The starting design is a nanobody modelled against an SHSP (small heat shock protein) domain-containing protein from Candidatus Lokiarchaeota. Every structure and binding outcome described here is a computed prediction, and none comes from an assay.

Target sequence: MSTVEKEKEMVEKKEEVAESKKSEEEIKYRIRPTRYLNYDCIENKWEMEFHLPGVPKENVKFKILNDAYSLEAKRDQALYHSSEYLPFEIDTDSVKAEYNNGLLYVSGKIKDPMADAVEIKLN

Starting design: EVQLVESGGGLVQAGGFLRLSCELRGSTLSTHAVAWFRQAPGKEREFVAGMRWDGETAEFVKGRFTISRDNAKSTVYLQMSSLKPEDTAIYFCARRSLGLLRTSEEFYEYWGRGTQVTVSS

A model of the two together, with the target as the first chain:
Amino acid sequence: MSTVEKEKEMVEKKEEVAESKKSEEEIKYRIRPTRYLNYDCIENKWEMEFHLPGVPKENVKFKILNDAYSLEAKRDQALYHSSEYLPFEIDTDSVKAEYNNGLLYVSGKIKDPMADAVEIKLN
Amino acid sequence: EVQLVESGGGLVQAGGFLRLSCELRGSTLSTHAVAWFRQAPGKEREFVAGMRWDGETAEFVKGRFTISRDNAKSTVYLQMSSLKPEDTAIYFCARRSLGLLRTSEEFYEYWGRGTQVTVSS
């Protein structure tokens, strides 16, 4: 049976950032971008999409760990940020990313969950 | 086994309309992206319209083509209006294993055989 879970997790918009400065000093707003996550545990595939309107490609920093990611993307005085654990382990060598017109698309394979499995002997 | 079966193609005069259907057998629609592509003679297959797993659509033919679906029938439709001779092509239905909408054909794992649409002047 295929377990294809679609997360309609739209990490909403604006975080309340301290509006302590403006005119001569930079004020930073921290925003959680819209995110979509799709994965298929039978075909061992995953993909993510982040909406980063107006962010130049060179300002997008995307990092992955075994089961998590970190995204930071700056535009003017706004910092888009998103960091979350994933419900699967990533095959990190398989990860690909594309960025076009403020849309970050990332995809890859799910690491075989039994790759490090140990059989338990029965007595 | 997943099978995609297109129907509704045919010959129509310019300015006319057609409704293409694609029945997905062995599959639901609710977790997958689906799309229509077309291929004119001597040309590469190109994206026409698609629908994300949650119903969000993208339609590339100047607002003349509309994609829709009927989840109960596991069927995807392409409503084609104001047809022009340049719309003449074989139209293919395709489904992804994943749910985000992609416009390049290499992202689609399952394909129908296609249905011919011919628009006469």

Residues are numbered sequentially along each chain, without an antibody numbering scheme. The nanobody lays its CDR3 loop across the target's strands. Binder L98 rests against target Y39, K45, W46 and E47, while binder L100 covers target Y36, E47 and Y105 and makes a backbone hydrogen bond to E47. Around these leucines, binder R96, R102 and E109 form salt bridges with target E47, E98 and K45, respectively. Binder F107 lies against target Y105, and R52 of CDR2 meets target Y36.

Each mutant is built from, and compared with, the best design so far, called the working design. All changes are to the binder.

## Mutant 1: L98M

L98M pushes predicted binding sharply downward. The branched leucine in CDR3 sits against target Y39, K45, W46 and E47, whereas the methionine mutant has no reliable placement on the target. Methionine is also hydrophobic, but longer and more flexible, and may fit this arrangement of the loop less well. The change is discarded.

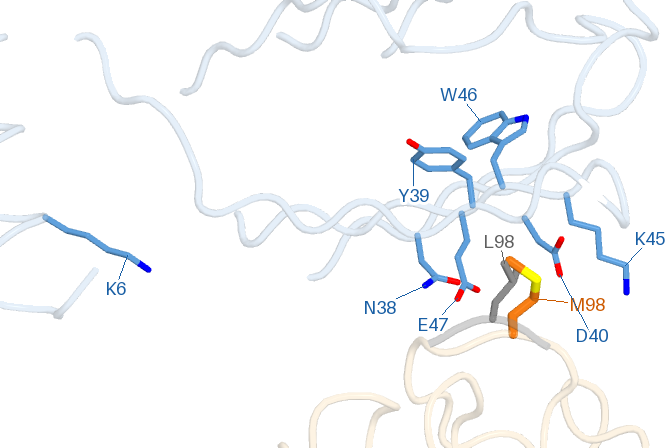
L98M near target Y39, K45, W46 and E47, with the old side chain in gray, the new one in orange and target residues in blue. The close-ups each come from a single predicted structure, whose polar contacts are dashed; the text counts only contacts that most of the models share.

## Mutant 2: R96L

R96L probably brings a large loss in affinity. Leucine cannot reproduce the salt bridge between this CDR3 arginine and target E47, and the model no longer settles on a bound arrangement. The inference is that the target's carboxylate needs a positive partner here, and the working design keeps R96.

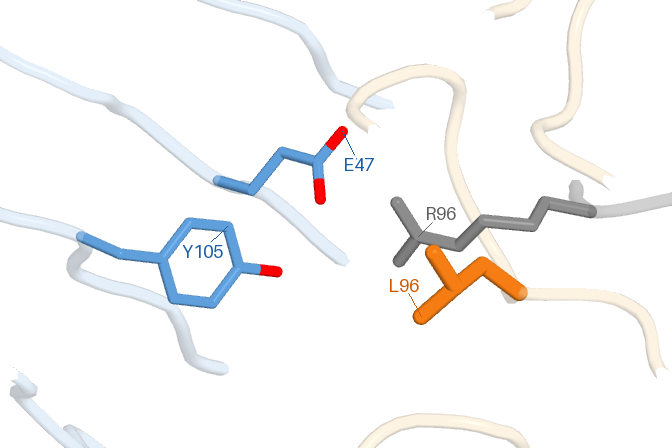
R96L beside target E47 and Y105.

## Mutant 3: L98R

Following L98R, predicted affinity decreases steeply. The leucine's nonpolar packing gives way to an uncertain pose. Although target E47 is close, so is target K45, and a long cationic side chain may be poorly accommodated beside that lysine. The mutant is set aside.

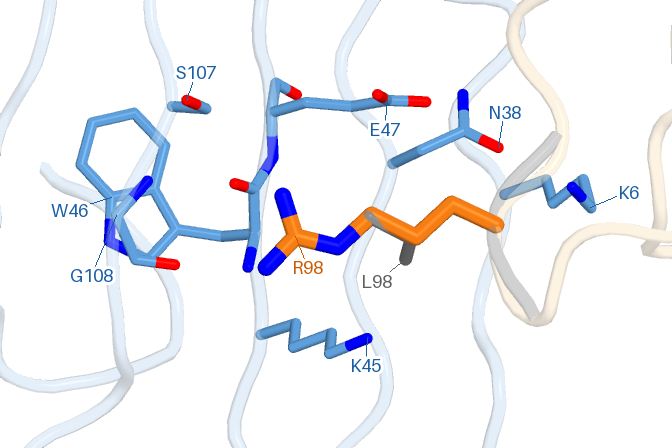
L98R laid onto the earlier design's pose, near target N38, K45, W46 and E47.

## Mutant 4: T31S and S97R

T31S with S97R yields a binder predicted to grip the target much less firmly. Binder T31, in CDR1, has no persistent target contact, while S97, in CDR3, hydrogen-bonds to target E43. The mutant cannot be placed with confidence. Arginine may be too bulky to stand in for the serine, but the effects of the two changes cannot be separated, and neither is kept.

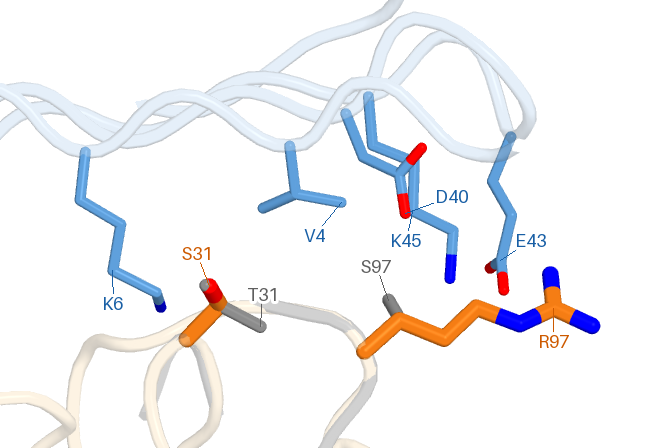
S97R and T31S laid onto the earlier design's pose, with target D40, E43 and K45.

## Mutant 5: R96K

For the R96K mutant, binding probably improves. Lysine preserves the salt bridge to target E47 with a shorter side chain and a smaller charged group. Elsewhere, binder R52 gains a salt bridge to target E49, and binder L100 packs against that same glutamate. Binder G99 loses its backbone hydrogen bond to target N38, and an unfavorable approach of binder E109 to target E43 is exchanged for one of binder E106 to target E98.

Read alongside R96L, this suggests that the charge matters and that lysine supplies it while letting the neighboring residues settle better. R96K enters the working design.

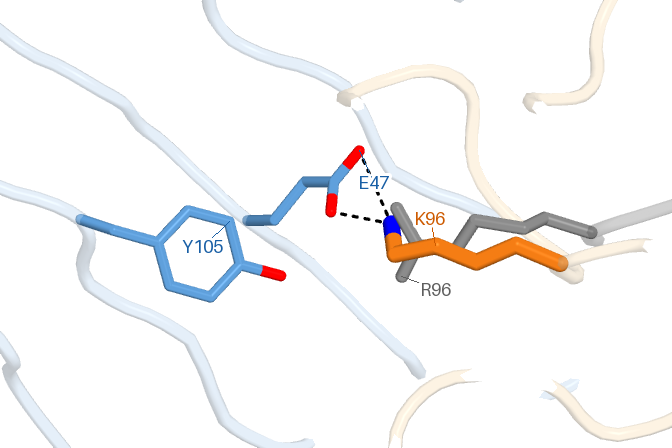
R96K beside target E47 and Y105.

## Mutant 6: H32F and L98M

Together, H32F and L98M drive predicted binding far downward. Binder H32, in CDR1, has no lasting contact with the target, and the mutant gives no dependable pose from which to read new ones. The result echoes that of L98M alone, although the bulkier phenylalanine could also contribute. Both changes are dropped.

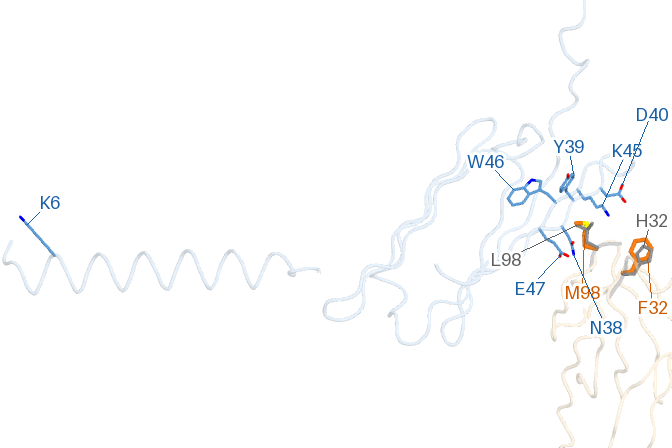
L98M and H32F, with target Y39, K45, W46 and E47.

## Mutant 7: K96L and F107W

The likely result of K96L with F107W is a large loss in affinity. In CDR3, tryptophan retains the phenylalanine's packing on target E98 and Y105, adds a hydrogen bond to E98, and reaches the target's own K96. The leucine at binder position 96, however, loses the salt bridge to target E47 and finds no stable contact in its place.

As R96L alone is also strongly unfavorable, the missing charge is the likelier cause, and the tryptophan's own effect remains unknown. The working design is unchanged.

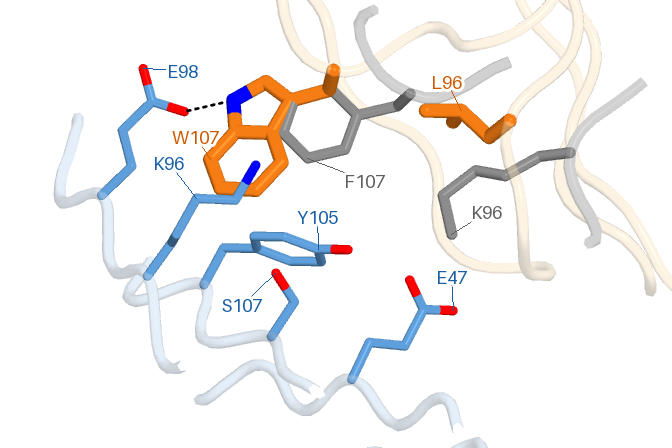
F107W and K96L, with target E47, K96, E98 and Y105.

## Mutant 8: T31I and F107L

Relative to the working design, computed affinity decreases greatly after T31I and F107L. Binder T31 makes no regular target contact, while F107 lies on target E98 and Y105. With no trustworthy pose for the mutant, the contacts cannot show whether the replacement of the ring or the more hydrophobic CDR1 residue is responsible. Neither is carried forward.

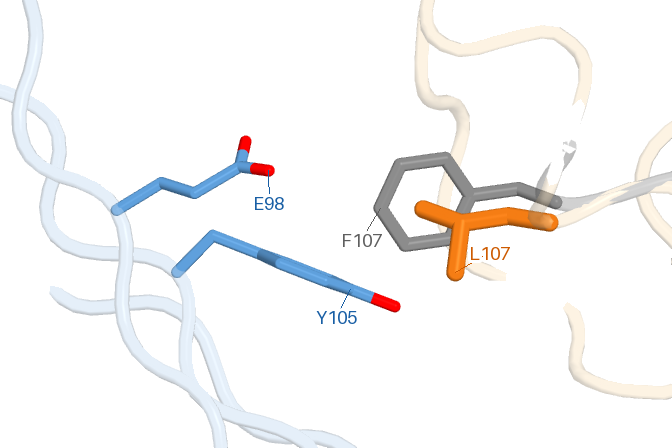
F107L beside target E98 and Y105.

## Mutant 9: R52I and R102F

R52I with R102F gives a binder expected to hold the target far less firmly. Binder R52 packs on target Y36 and pairs with E49, and binder R102 packs on target Y105 and pairs with E98. The replacements put purely hydrophobic groups beside both glutamates, and no convincing complex emerges. Leaving those acids without polar partners is a plausible cause, though neither change is isolated. Both are rejected.

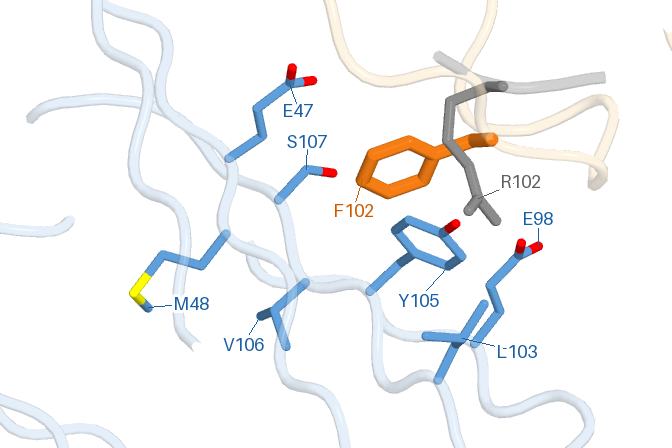
R102F near target E98, L103 and Y105.

## Mutant 10: E56S and R102S

With E56S and R102S, binding probably improves. Serine at binder position 102 replaces the salt bridge to target E98 with a hydrogen bond and still rests on target Y105, so a positive charge appears dispensable here. In CDR2, where E56 has no steady contact, S56 just grazes target Y36.

The pose also shifts. Binder R52 adds packing on target E49 and a hydrogen bond to target H51, and framework residue F60 reaches target N101. Meanwhile binder W53 leaves target Y36, and binder L98 leaves target Y39 and W46. Smaller polar residues may allow the nanobody to reseat, but the credit belongs to the pair. Both join the working design.

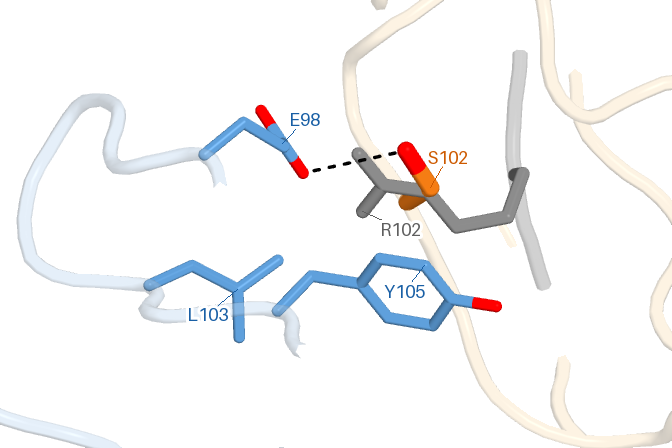
R102S near target E98, L103 and Y105.

## Mutant 11: G99N

G99N sends predicted binding steeply downward. The asparagine keeps this CDR3 position's backbone hydrogen bond to target E47, and it adds both packing and a hydrogen bond with target N38. These contacts do not explain the loss. One possibility is that the loop needs the backbone freedom of glycine, which stays in the working design.

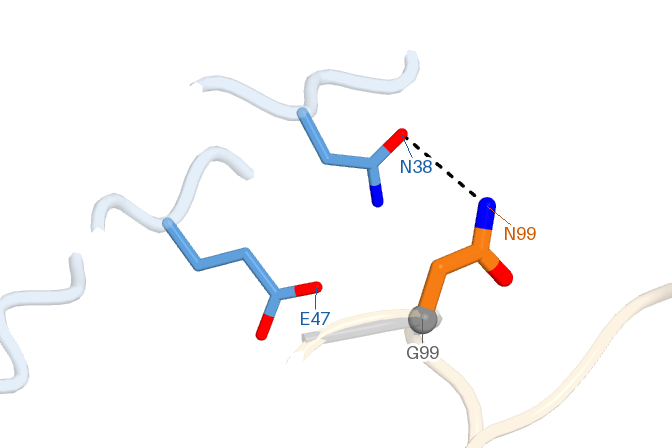
G99N beside target N38 and E47.

## Mutant 12: L98M and F107N

L98M with F107N probably represents a gain in affinity. In the shifted pose, binder L98 touches only target K45 and E47, and methionine extends this packing to N38 and Y39. Binder N107 gives up the phenylalanine's packing on target K96 and Y105, merely brushing E98 and Y105. Binder K96 now packs on target Y105 and binder S104 hydrogen-bonds to target E98, while binder E106 loses its salt bridge to target K96.

L98M is strongly unfavorable in mutants 1 and 6, so its value seems to depend on context. The shifted pose, the smaller residue at position 107, or both may let its extra reach be used. The two changes are carried forward together.

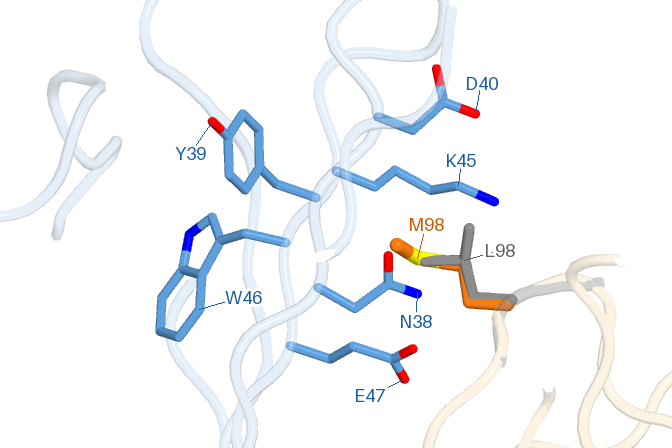
L98M, with the old binder laid onto the new pose, near target N38, Y39, K45 and E47.

## Mutant 13: M98L and L100F

Predicted affinity falls markedly following M98L and L100F. The restored leucine touches target W46 but lets go of N38 and Y39. Phenylalanine keeps the backbone hydrogen bond and packing of binder L100, which by now spans target Y36 to N38 and E47 to E49, and it adds Y105. Although binder E106 and E109 gain salt bridges, binder R52 loses its packing on target Y36 and E49.

The larger ring may displace its neighbors, but the reversion at position 98 could matter as much. Neither change is retained.

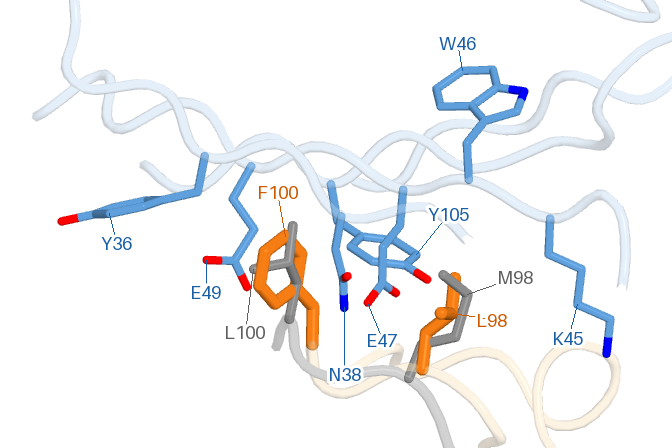
L100F and M98L, with target Y36, N38, K45, W46, E47, E49 and Y105.

## Mutant 14: L100I

L100I yields a binder modelled to grip the target less firmly. Isoleucine maintains the backbone hydrogen bond to target E47 and reaches Y105, but it loses L37 and N38. Binder S56 gains a hydrogen bond to target Y36, while binder R52 and K96 lose packing on target E49 and Y105, respectively. The two side chains are isomers, so shape is the probable explanation: leucine, branching farther from the backbone, seems to span the two target strands better. L100 stays.

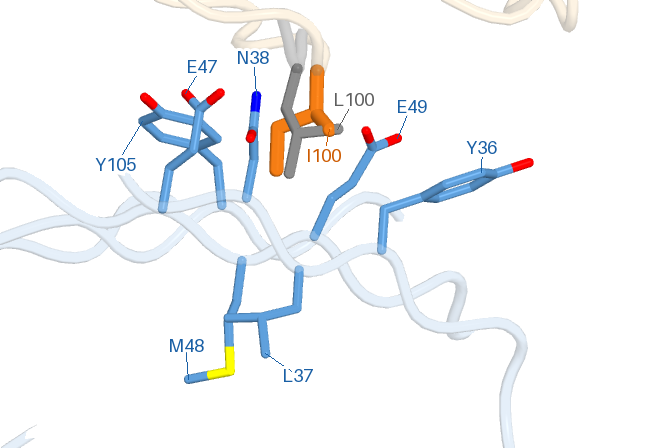
L100I among target Y36, L37, N38, E47, M48, E49 and Y105.

## Mutant 15: R52P and D54E

For the mutant carrying R52P and D54E, binding probably deteriorates greatly. Proline abolishes the arginine's salt bridge to target E49 and its packing on Y36 and E49, and E54 lacks even the aspartate's faint contact with Y36. CDR3 is also affected: binder M98 trades target Y39 for W46, and binder L100 loses target L37. Removal of the arginine is the likelier cause, although proline may also distort CDR2 and D54E is not tested alone. Both changes are discarded.

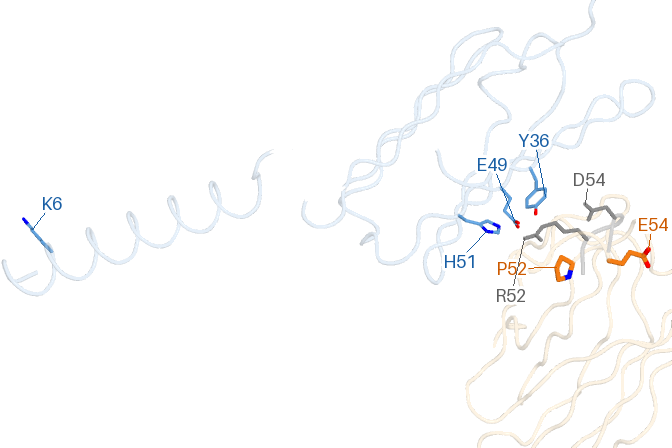
R52P and D54E, with target Y36, E49 and H51.

## The final design

The best design overall is mutant 12, which carries E56S, R96K, L98M, R102S and F107N. It is predicted to bind far better than the starting design, with a confidently modelled interface.

Final design: EVQLVESGGGLVQAGGFLRLSCELRGSTLSTHAVAWFRQAPGKEREFVAGMRWDGSTAEFVKGRFTISRDNAKSTVYLQMSSLKPEDTAIYFCARKSMGLLSTSEENYEYWGRGTQVTVSS

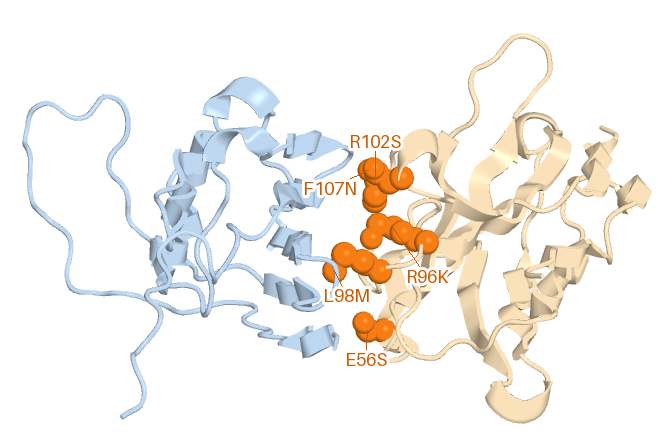
The whole final complex, with the target in pale blue, the binder in pale orange and the side chains that differ from the start as orange spheres.

The predictions favor a binder whose CDR3 runs along the target's strands, with the backbone of binder G99, L100 and L101 hydrogen-bonding to target E47 and E49. Those glutamates also take positive partners, lysine at binder position 96 for E47 and arginine at position 52 for E49. Target E98 is served by the small polar binder residues S102, T103 and S104. The favored nonpolar packing comes from leucine at binder position 100, spanning the strands that carry target Y36 and E47, and from framework F60 on target N101 and L103. Position 98 suits a hydrophobic residue, with methionine favored only alongside N107 in the shifted pose.

The predictions argue against leucine at binder position 96, arginine at 98, asparagine in place of G99 and isoleucine at 100. Removing R52, or placing phenylalanine at 100 or 102, also looks unfavorable, although that evidence comes only from paired changes. Added contacts are not enough in themselves: this target appears to prefer side chains that give its glutamates polar partners and leave the CDR3 backbone room to lie against its strands.